The target is a bacterial hemerythrin-like domain-containing protein.

Target sequence: MPAFLFCSAQNLCKFFNSKIINGVRMKRSEYLVPLSWEHHSALVNANRIKLGVENKAPLSVIQEFVEYIWEHDLLPHFEREEEVILSREEADKIPTDIKERTLAEHQEFSTLFDQILQTAEEAEKKKLLKRFADLLVAHVRFEESEFFPSVEKEFSQEALKEIGKELKERHVPACFTWEPPFWKQ

Starting binder sequence: MSEAARRILRRLERLRREVKESDLSEEEKREIFRRLSQIERDFKRGEYDEDEANELIDSIQAIYL

Here is the predicted structure of the unmutated complex.
């Protein structure tokens, strides 16, 4: 009797199943916690952008929000990951594909941001804003599930403490209020 | 109320109790409660589906639990 194998959902199943099969989520190192709070805020902000587009808020209003979070939240967050974590000699032990993906996605955000600023055509700007939000969610998932665990595995407790001090000193608390609240109907 | 909404609200109530009983500092507890309250308000307003709400709750839980 022939057996048929289904491969079509392989990537989605692996992501979801690895979290389920392991059954245990490892606690975040206290020294990376400031970055994980910034990731929580990024998930909130990504949803606000998505809802703004879905609710047909004026694109200039959504763009103003994206400009703010880029300058005040995202670019400084990416710079801290690069300057505080990836600059260290210990980062040589992180798998090359994980480091390359981290840096490539940070660059993709910069490219998307520039494209959002430059694009005047409404339909294209909508696509770019949605893509920005989707990338933000995917990037947070990647860093929380792959990049941060690699740092926690390969860095000594002493190195993590040094990183944690720098990250805590440079952490900017999220501001949840924004006017106008364009994502609300 | 939908069954999804009941699940999310029960999860939020359970997590609030766990945080209240934890050894976290009062400042940490206050920040977590603030963010959980934000998730609840936004969920009730229809801004998240169940999966999105769970992802936000997971992101908080992963930090402390």
């Amino acid at each position: 009797m022939p057996a048929f194998l289904f491969c079509s959902a392989q990537n989605l199943c692996k992501f979801f199943n690895s979290k389920i099969i392991n059954g245990v989520r490892m606690k975040r190192s206290e020294y990376l916690v400031p970055l994980s709070w910034e990731h929580h805020s990024a998930l909130v902000n990504a949803n606000r952008i998505k809802l703004g587009v879905e609710n047909k808020a004026p694109l200039s209003v959504i763009q103003e929000f994206v400009e703010y979070i880029w300058e005040h939240d995202l670019l400084p967050h990416f710079e801290r990951e690069e300057e505080v974590i990836l600059s260290r000699e210990e980062a040589d032990k992180i798998p090359t594909d994980i480091k390359e993906r981290t840096l490539a996605e940070h660059q993709e955000f910069s490219t998307l941001f520039d494209q959002i600023l430059q694009t005047a055509e409404e339909a294209e700007k909508k696509k770019l804003l949605k893509r920005f939000a989707d990338l933000l969610v995917a990037h947070v998932r990647f860093e929380e599930s792959e990049f941060f665990p690699s740092v926690e595995k390969e860095f000594s407790q002493e190195a993590l403490k040094e990183i944690g001090k720098e990250l805590k000193e440079r952490h900017v608390p999220a501001c949840f209020t924004w006017e106008p609240p364009f994502w609300k109907q | 109320m939908s069954e999804a909404a009941r699940r999310i609200l029960r999860r939020l109530e359970r997590l609030r109790r766990e945080v209240k009983e934890s050894d976290l500092s009062e400042e940490e507890k206050r920040e977590i409660f603030r963010r959980l309250s934000q998730i609840e308000r936004d969920f009730k307003r229809g801004e998240y589906d169940e999966d999105e709400a769970n992802e936000l709750i997971d992101s908080i839980q992963a930090i402390y639990l």

Both the structures and the effects described here are computed, not measured, and may not reflect how these proteins really bind.

## Step 1: methionine in place of Arg35

Methionine in place of Arg35 vs. the working design, predicted binding: advantage to the working design. Arg35 sits on the binder's second helix, where it lies against target residues Trp37, His40 and Phe176 and hydrogen-bonds to Ser41. Met35 still touches Trp37 and His40, but the Phe176 contact and the hydrogen bond are gone. The binder also shifts, and Ile60 loses its contact with Trp37. A likely reason is that methionine's side chain is uncharged and cannot replace arginine's hydrogen bonding. Arg35 stays.

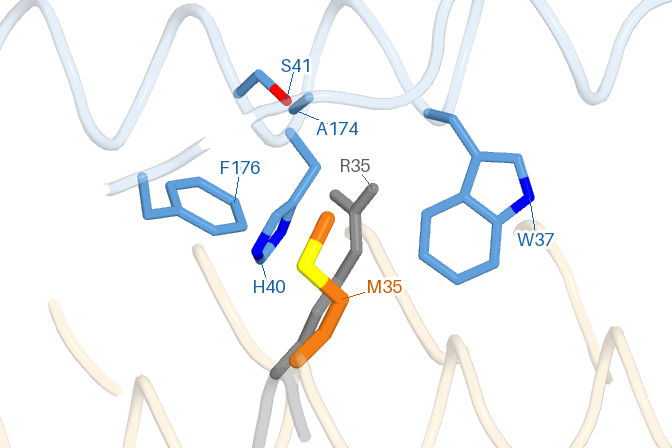
Methionine in place of Arg35, with the old side chain in gray, the new one in orange and target residues Trp37, His40, Ser41, Ala174 and Phe176 in blue. Each close-up shows one of several predicted models, with close polar atoms joined by dashes; some don't hold up in repeat predictions, and the text doesn't count them.

## Step 2: lysine in place of Glu47

The modelled interaction between the target and the Lys47 variant suffers badly. Glu47 is in the loop between the second and third helices. Its backbone hydrogen-bonds to target Asn47, and the residue rests against Leu51. With lysine there, the model no longer settles on a trustworthy arrangement of the two chains, so there are no new contacts worth reading. The charge reversal may be the problem, since target Lys184 is close to this end of the binder. The working design keeps Glu47.

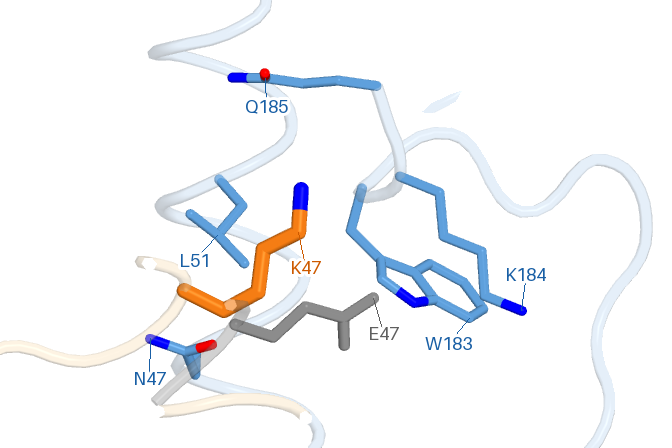
Lysine in place of Glu47, shown with target residues Asn47, Leu51, Trp183, Lys184 and Gln185.

## Step 3: serine in place of Glu55

I'd annotate serine in place of Glu55 as strongly affinity-reducing, as predicted. Glu55, on the third helix, forms a salt bridge with target Arg141. Ser55 still hydrogen-bonds to Arg141, but it is shorter and has no charge, so the salt bridge is lost, which plausibly accounts for part of the drop. The rest of the interface moves too: Ile32 and Ile60 come away from Trp37, and Arg35 loses its hydrogen bond to Ser41, while Ser59 gains contact with His40. Glu55 stays.

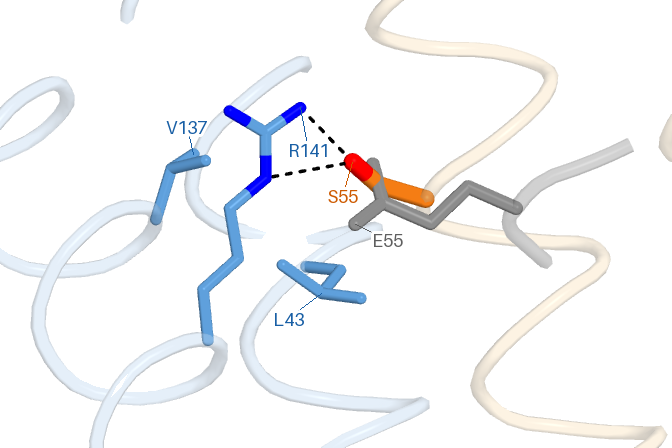
Serine in place of Glu55, shown with target residues Leu43, Val137 and Arg141.

## Step 4: aspartate in place of Glu47

Aspartate in place of Glu47 vs. the working design, predicted binding: a tie. This is the same loop position as in step 2, but now the negative charge is kept on a shorter side chain. Asp47 still touches target Leu51, though the backbone hydrogen bond to target Asn47 no longer appears. Since the ranking hardly moves, that bond may not be critical by itself. With no gain to carry forward, Glu47 remains.

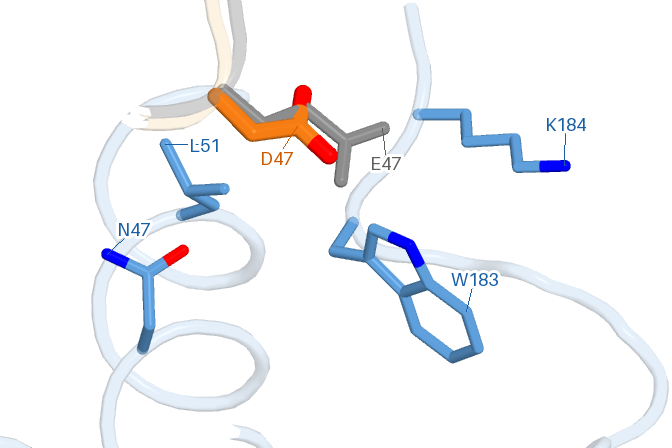
Aspartate in place of Glu47, shown with target residues Asn47, Leu51, Trp183 and Lys184.

## Step 5: aspartate in place of Ile63

The target's predicted interaction with the Asp63 variant suffers severely. Ile63 is near the end of the third helix, pressed against target Val33, Ser36 and Trp37. After the substitution, the model cannot place the binder with any confidence. The likely reason is polarity: aspartate brings a charge to a spot lined largely by the nonpolar side chains of Val33 and Trp37. Ile63 stays in the working design.

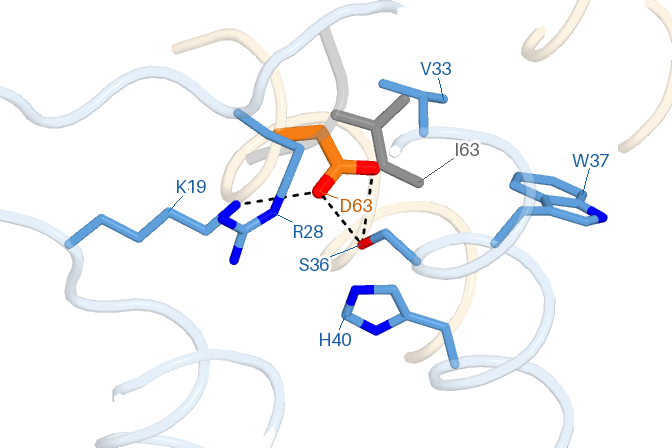
Aspartate in place of Ile63, shown with target residues Lys19, Arg28, Val33, Ser36, Trp37 and His40.

## Step 6: phenylalanine in place of Tyr48

Phenylalanine in place of Tyr48 comes out as affinity-reducing in the prediction. Tyr48 is in the loop, against target Asn47. Phe48 keeps that contact, and Arg35 even picks up a hydrogen bond to the backbone of target Trp37. The only chemical difference is the missing hydroxyl, yet no hydrogen bond from it was seen in the working design, so the contacts don't explain the loss. Tyr48 is retained.

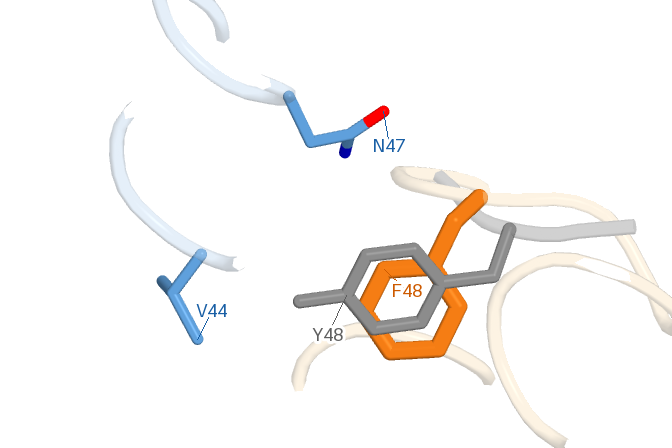
Phenylalanine in place of Tyr48, shown with target residues Val44 and Asn47.

## Step 7: asparagine in place of Glu47

Asparagine in place of Glu47 vs. the working design, predicted binding: advantage to the working design. Asn47 on the binder reproduces both of Glu47's contacts, the backbone hydrogen bond to the target's own Asn47 and the packing against Leu51. Glu55 also gains contact with Leu43. On contacts alone this should look no worse, so the listed interactions leave the result unexplained. Glu47 stays.

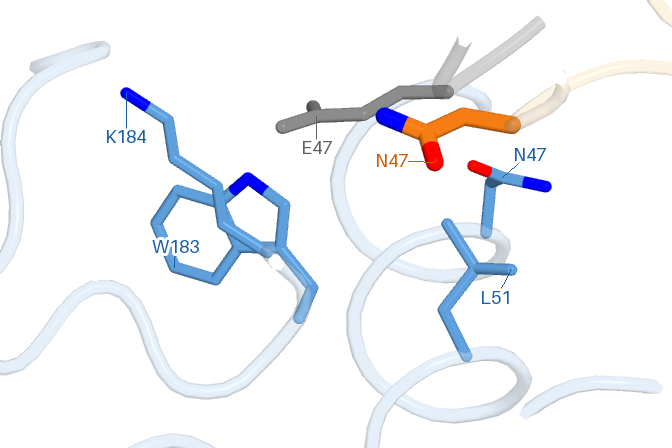
Asparagine in place of Glu47, shown with target residues Asn47, Leu51, Trp183 and Lys184.

## Step 8: tyrosine in place of Ala62

The interaction between the target and the Tyr62 variant is predicted to suffer. Ala62 is on the third helix, and its backbone hydrogen-bonds to the backbone of target Arg28. Tyr62 keeps that bond and adds contact with target Arg25, so nothing visible is lost. One possibility is that the large ring is hard to accommodate here, although the contacts don't show it directly. The working design keeps Ala62.

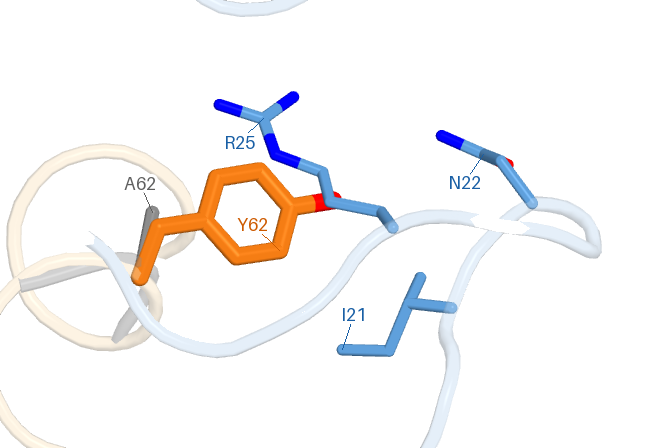
Tyrosine in place of Ala62, with the old binder laid onto the new pose and target residues Ile21, Asn22 and Arg25 shown.

## Step 9: glutamate in place of Ala62

Annotation for glutamate in place of Ala62: strongly affinity-reducing, according to the model. Glu62 gains a hydrogen bond to target His40, but the backbone bond to Arg28 disappears and the binder shifts. Ile32 loses Trp37, while Arg35 loses both its hydrogen bond to Ser41 and its contact with Phe176. Glu55 gains contact with Leu43. The new bond apparently doesn't make up for the disturbance that comes with a longer, charged side chain. Ala62 stays.

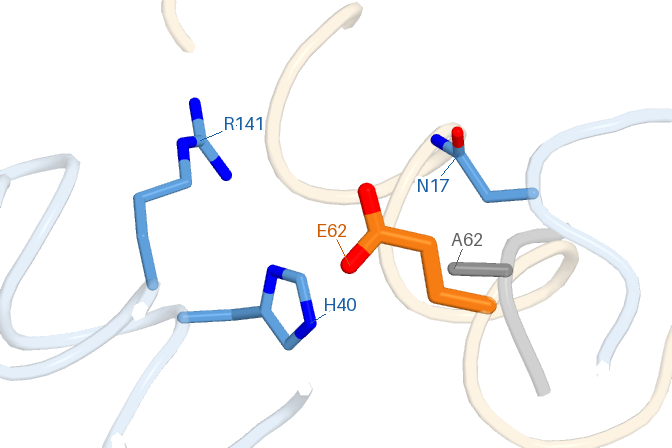
Glutamate in place of Ala62, with the old binder laid onto the new pose and target residues Asn17, His40 and Arg141 shown.

## Step 10: glutamate in place of Arg45

Glutamate in place of Arg45 vs. the working design, predicted binding: advantage to the variant. Arg45, at the end of the second helix, sits against target Lys184, which carries the same positive charge. Glu45 forms a salt bridge with that lysine instead, and Glu47 now forms one too. Arg34 and Arg35 gain hydrogen bonds to the backbones of Ala174 and Trp37. Swapping repulsion for attraction is the likely reason for the gain. Glu45 is carried forward.

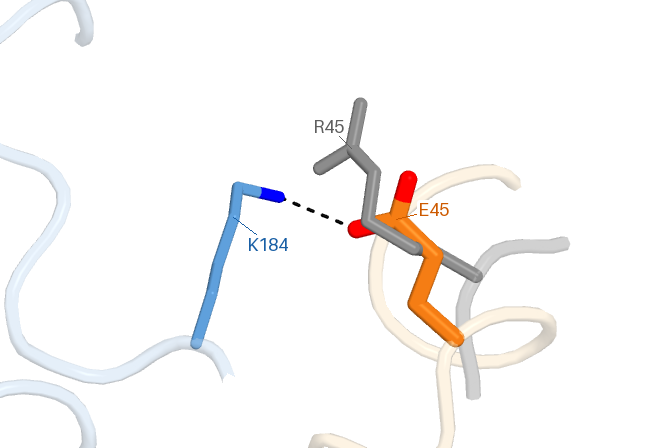
Glutamate in place of Arg45, shown with target residue Lys184.

## Step 11: glutamate in place of Ser59

The modelled interaction between the target and the Glu59 variant suffers. In the updated working design, Ser59 on the third helix lies against target Phe16. Glu59 instead reaches His40 and Glu144, and the binder shifts. Arg35 gains a hydrogen bond to His40, but Ile39 loses contact with His40, Glu55 loses Phe16, and Leu56 loses its backbone hydrogen bond to His40. Placing a negative charge beside Glu144 probably contributes to the loss. Ser59 stays.

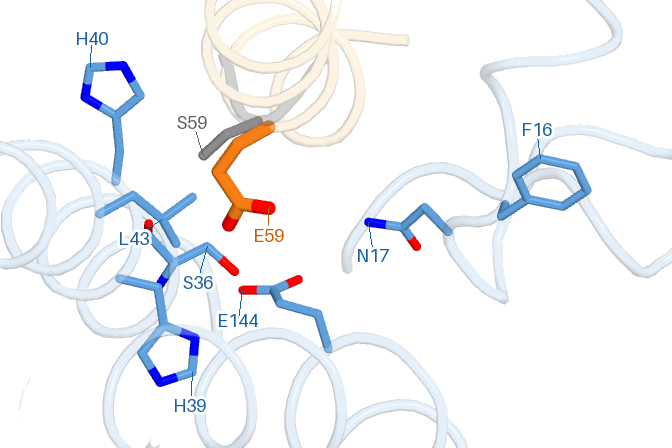
Glutamate in place of Ser59, shown with target residues Phe16, Asn17, Ser36, His39, His40, Leu43 and Glu144.

## Step 12: histidine in place of Ser59

Histidine in place of Ser59 reads as affinity-neutral in the prediction. His59 hydrogen-bonds to Glu144 and to the backbone of Ser36, and touches His39 and His40. Arg35 also gains a hydrogen bond to His40. Against that, Ser59's contact with Phe16 goes, as do Ala62's contact with Phe16, Ile39's with His40 and Leu56's backbone bond to His40. The gains and losses may roughly cancel. The working design keeps Ser59.

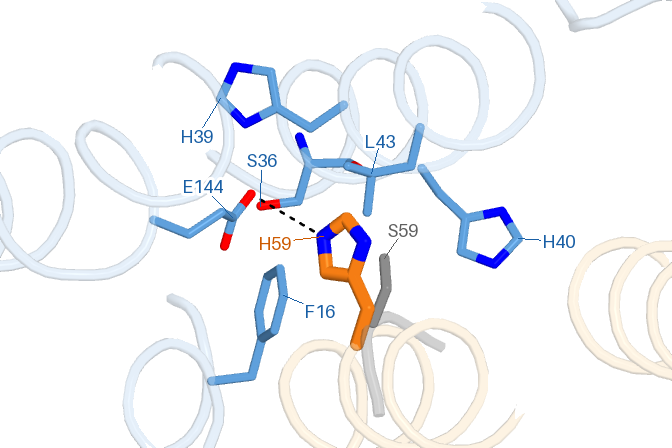
Histidine in place of Ser59, shown with target residues Phe16, Ser36, His39, His40, Leu43 and Glu144.

## Step 13: methionine in place of Ile63

Methionine in place of Ile63 vs. the working design, predicted binding: advantage to the variant. Met63 touches the same three target residues as Ile63: Val33, Ser36 and Trp37. Around it, Leu56 gains Val44, Tyr64 gains Val33, and Arg35 exchanges its bond to the Trp37 backbone for one to His40. Arg34 loses its contacts with Ala174 and Phe176. Methionine stays nonpolar while being longer and more flexible, which may let the neighbors settle better. Met63 joins Glu45 in the working design.

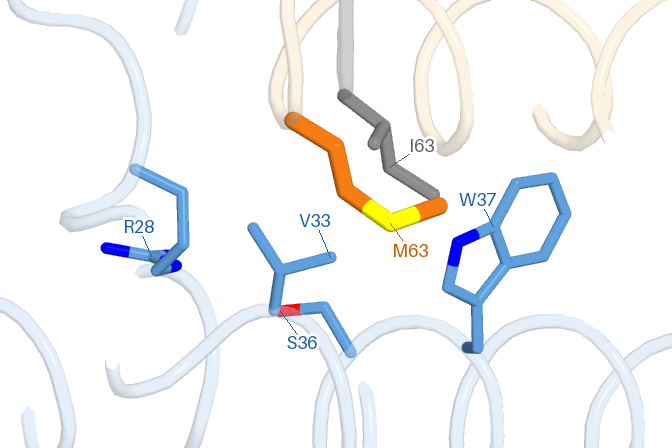
Methionine in place of Ile63, shown with target residues Arg28, Val33, Ser36 and Trp37.

## Step 14: glycine in place of Ala62

The interaction between the target and the Gly62 variant is predicted to be essentially unaffected. The backbone-to-backbone hydrogen bond with Arg28 is still there, and it doesn't depend on a side chain. That suggests alanine's methyl group adds little here. Ala62 stays.

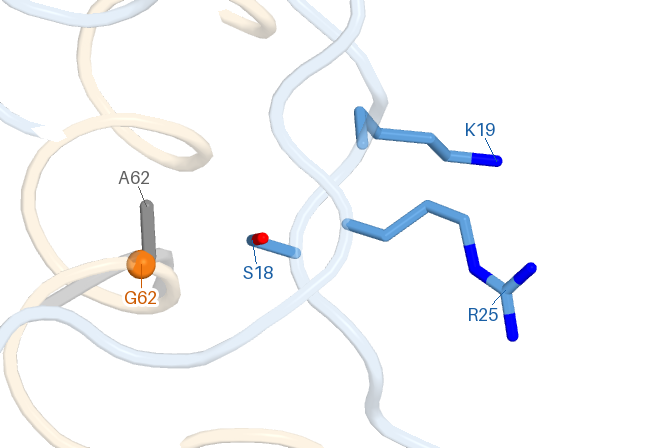
Glycine in place of Ala62, shown with target residues Ser18, Lys19 and Arg25.

## Step 15: asparagine in place of Asp58

I'd annotate asparagine in place of Asp58 as affinity-neutral, going by the prediction. Asp58 is on the third helix but makes no steady contact with the target, and neither does Asn58. Glu47 picks up contact with Trp183, with no clear effect on the ranking. A residue that doesn't touch the target would be expected to matter little. Asp58 stays.

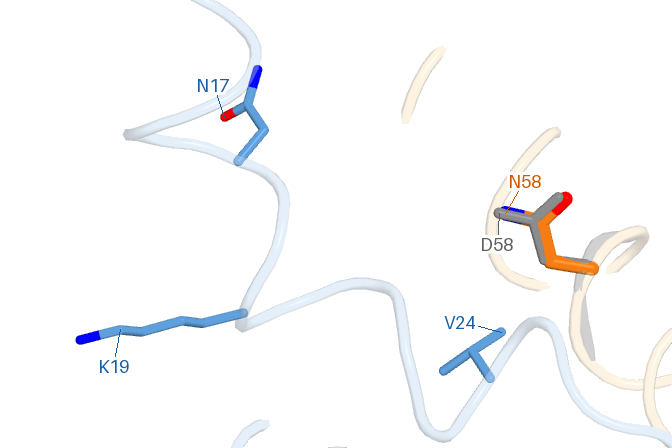
Asparagine in place of Asp58, shown with target residues Asn17, Lys19 and Val24.

## Step 16: valine in place of Glu47

Valine in place of Glu47 vs. the working design, predicted binding: a tie. Glu47 now has more to lose than it did earlier: a salt bridge with Lys184, a hydrogen bond to Trp183 and contact with Leu51, besides its backbone bond to Asn47. Val47 keeps the backbone bond and packs against Trp183, while Arg35 gains contact with His40. The nonpolar contact with Trp183 may partly offset the lost charge pairing. Glu47 is kept.

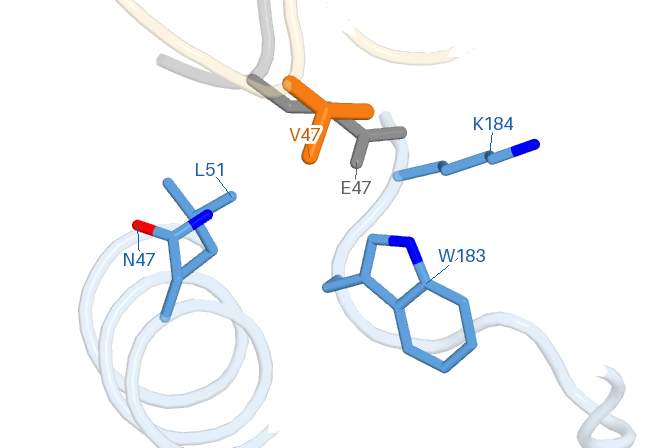
Valine in place of Glu47, shown with target residues Asn47, Leu51, Trp183 and Lys184.

## Step 17: threonine in place of Glu31

The target's modelled interaction with the Thr31 variant is about unchanged. Glu31, on the second helix, rests against Trp37, and the smaller, uncharged Thr31 does the same. Arg35 gains contact with His40, and Glu47 trades Leu51 for Trp183. Glutamate's charge seems to do little at this position. Glu31 stays.

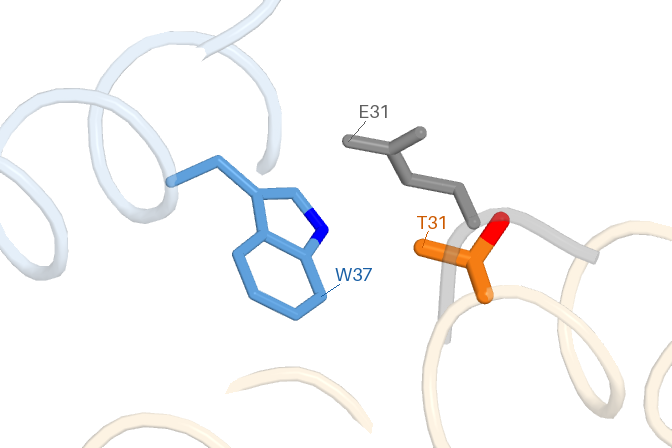
Threonine in place of Glu31, shown with target residue Trp37.

## Step 18: tyrosine in place of Met63

Tyrosine in place of Met63 is strongly affinity-reducing in the prediction. Met63 fits against Val33, Ser36 and Trp37, whereas with Tyr63 the model finds no reliable placement for the binder. Tyrosine is aromatic, but it is also bulkier and more rigid than methionine, so poor fit is a reasonable guess. Met63 stays.

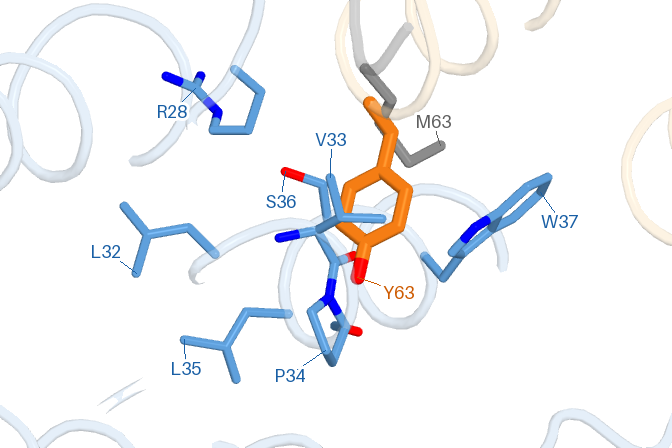
Tyrosine in place of Met63, with the variant laid onto the earlier design's pose and target residues Arg28, Leu32, Val33, Pro34, Leu35, Ser36 and Trp37 shown.

## Where the design ends up

The best design carries two substitutions, glutamate in place of Arg45 and methionine in place of Ile63, and is predicted to bind far better than the starting binder.

Final binder sequence: MSEAARRILRRLERLRREVKESDLSEEEKREIFRRLSQIERDFKEGEYDEDEANELIDSIQAMYL

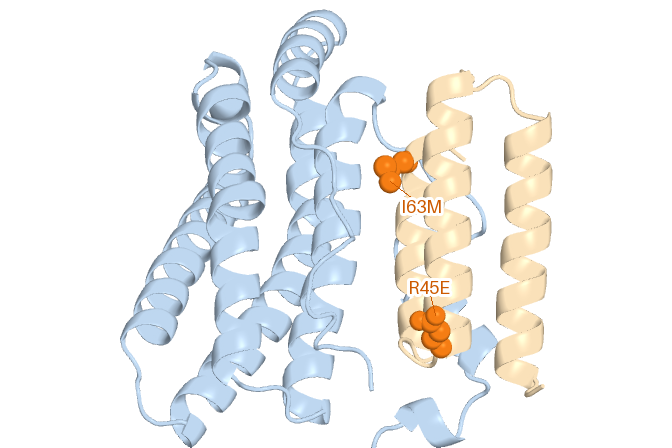
The whole final complex, with the target in pale blue, the binder in pale orange and the side chains that differ from the start as orange spheres.

## What this target wants from a binder

The predictions favor a nonpolar center surrounded by well-matched charges. Target Trp37 is the hub, touched by Ile32, Arg35, Ile60, position 63 and Tyr64. At position 63 they favor a flexible, nonpolar side chain: methionine beats isoleucine, while charged aspartate and bulky tyrosine both fail badly. Ile32, Leu56, Ile60 and Tyr64 also line this region, but none was substituted, so their individual importance is open.

Around that center, the predictions favor negative binder residues facing the target's positive ones. Glu45 suits Lys184, and Glu55 suits Arg141. Glu52 pairs with Lys50 but is untested. Arg35 is worth keeping for its mix of packing and hydrogen bonding. Position 47 is less clear-cut: aspartate and valine tie with glutamate, asparagine is worse and lysine is much worse, so the safest reading is to avoid positive charge there.

Position 62 favors something small, with alanine and glycine about equal and both larger side chains worse. At position 59, serine and histidine are comparable, but glutamate near target Glu144 is disfavored. Tyr48 is better left alone, though the contacts don't say why. Glu31 and Asp58 tolerate the single changes tried, which makes them reasonable places to look for further variation.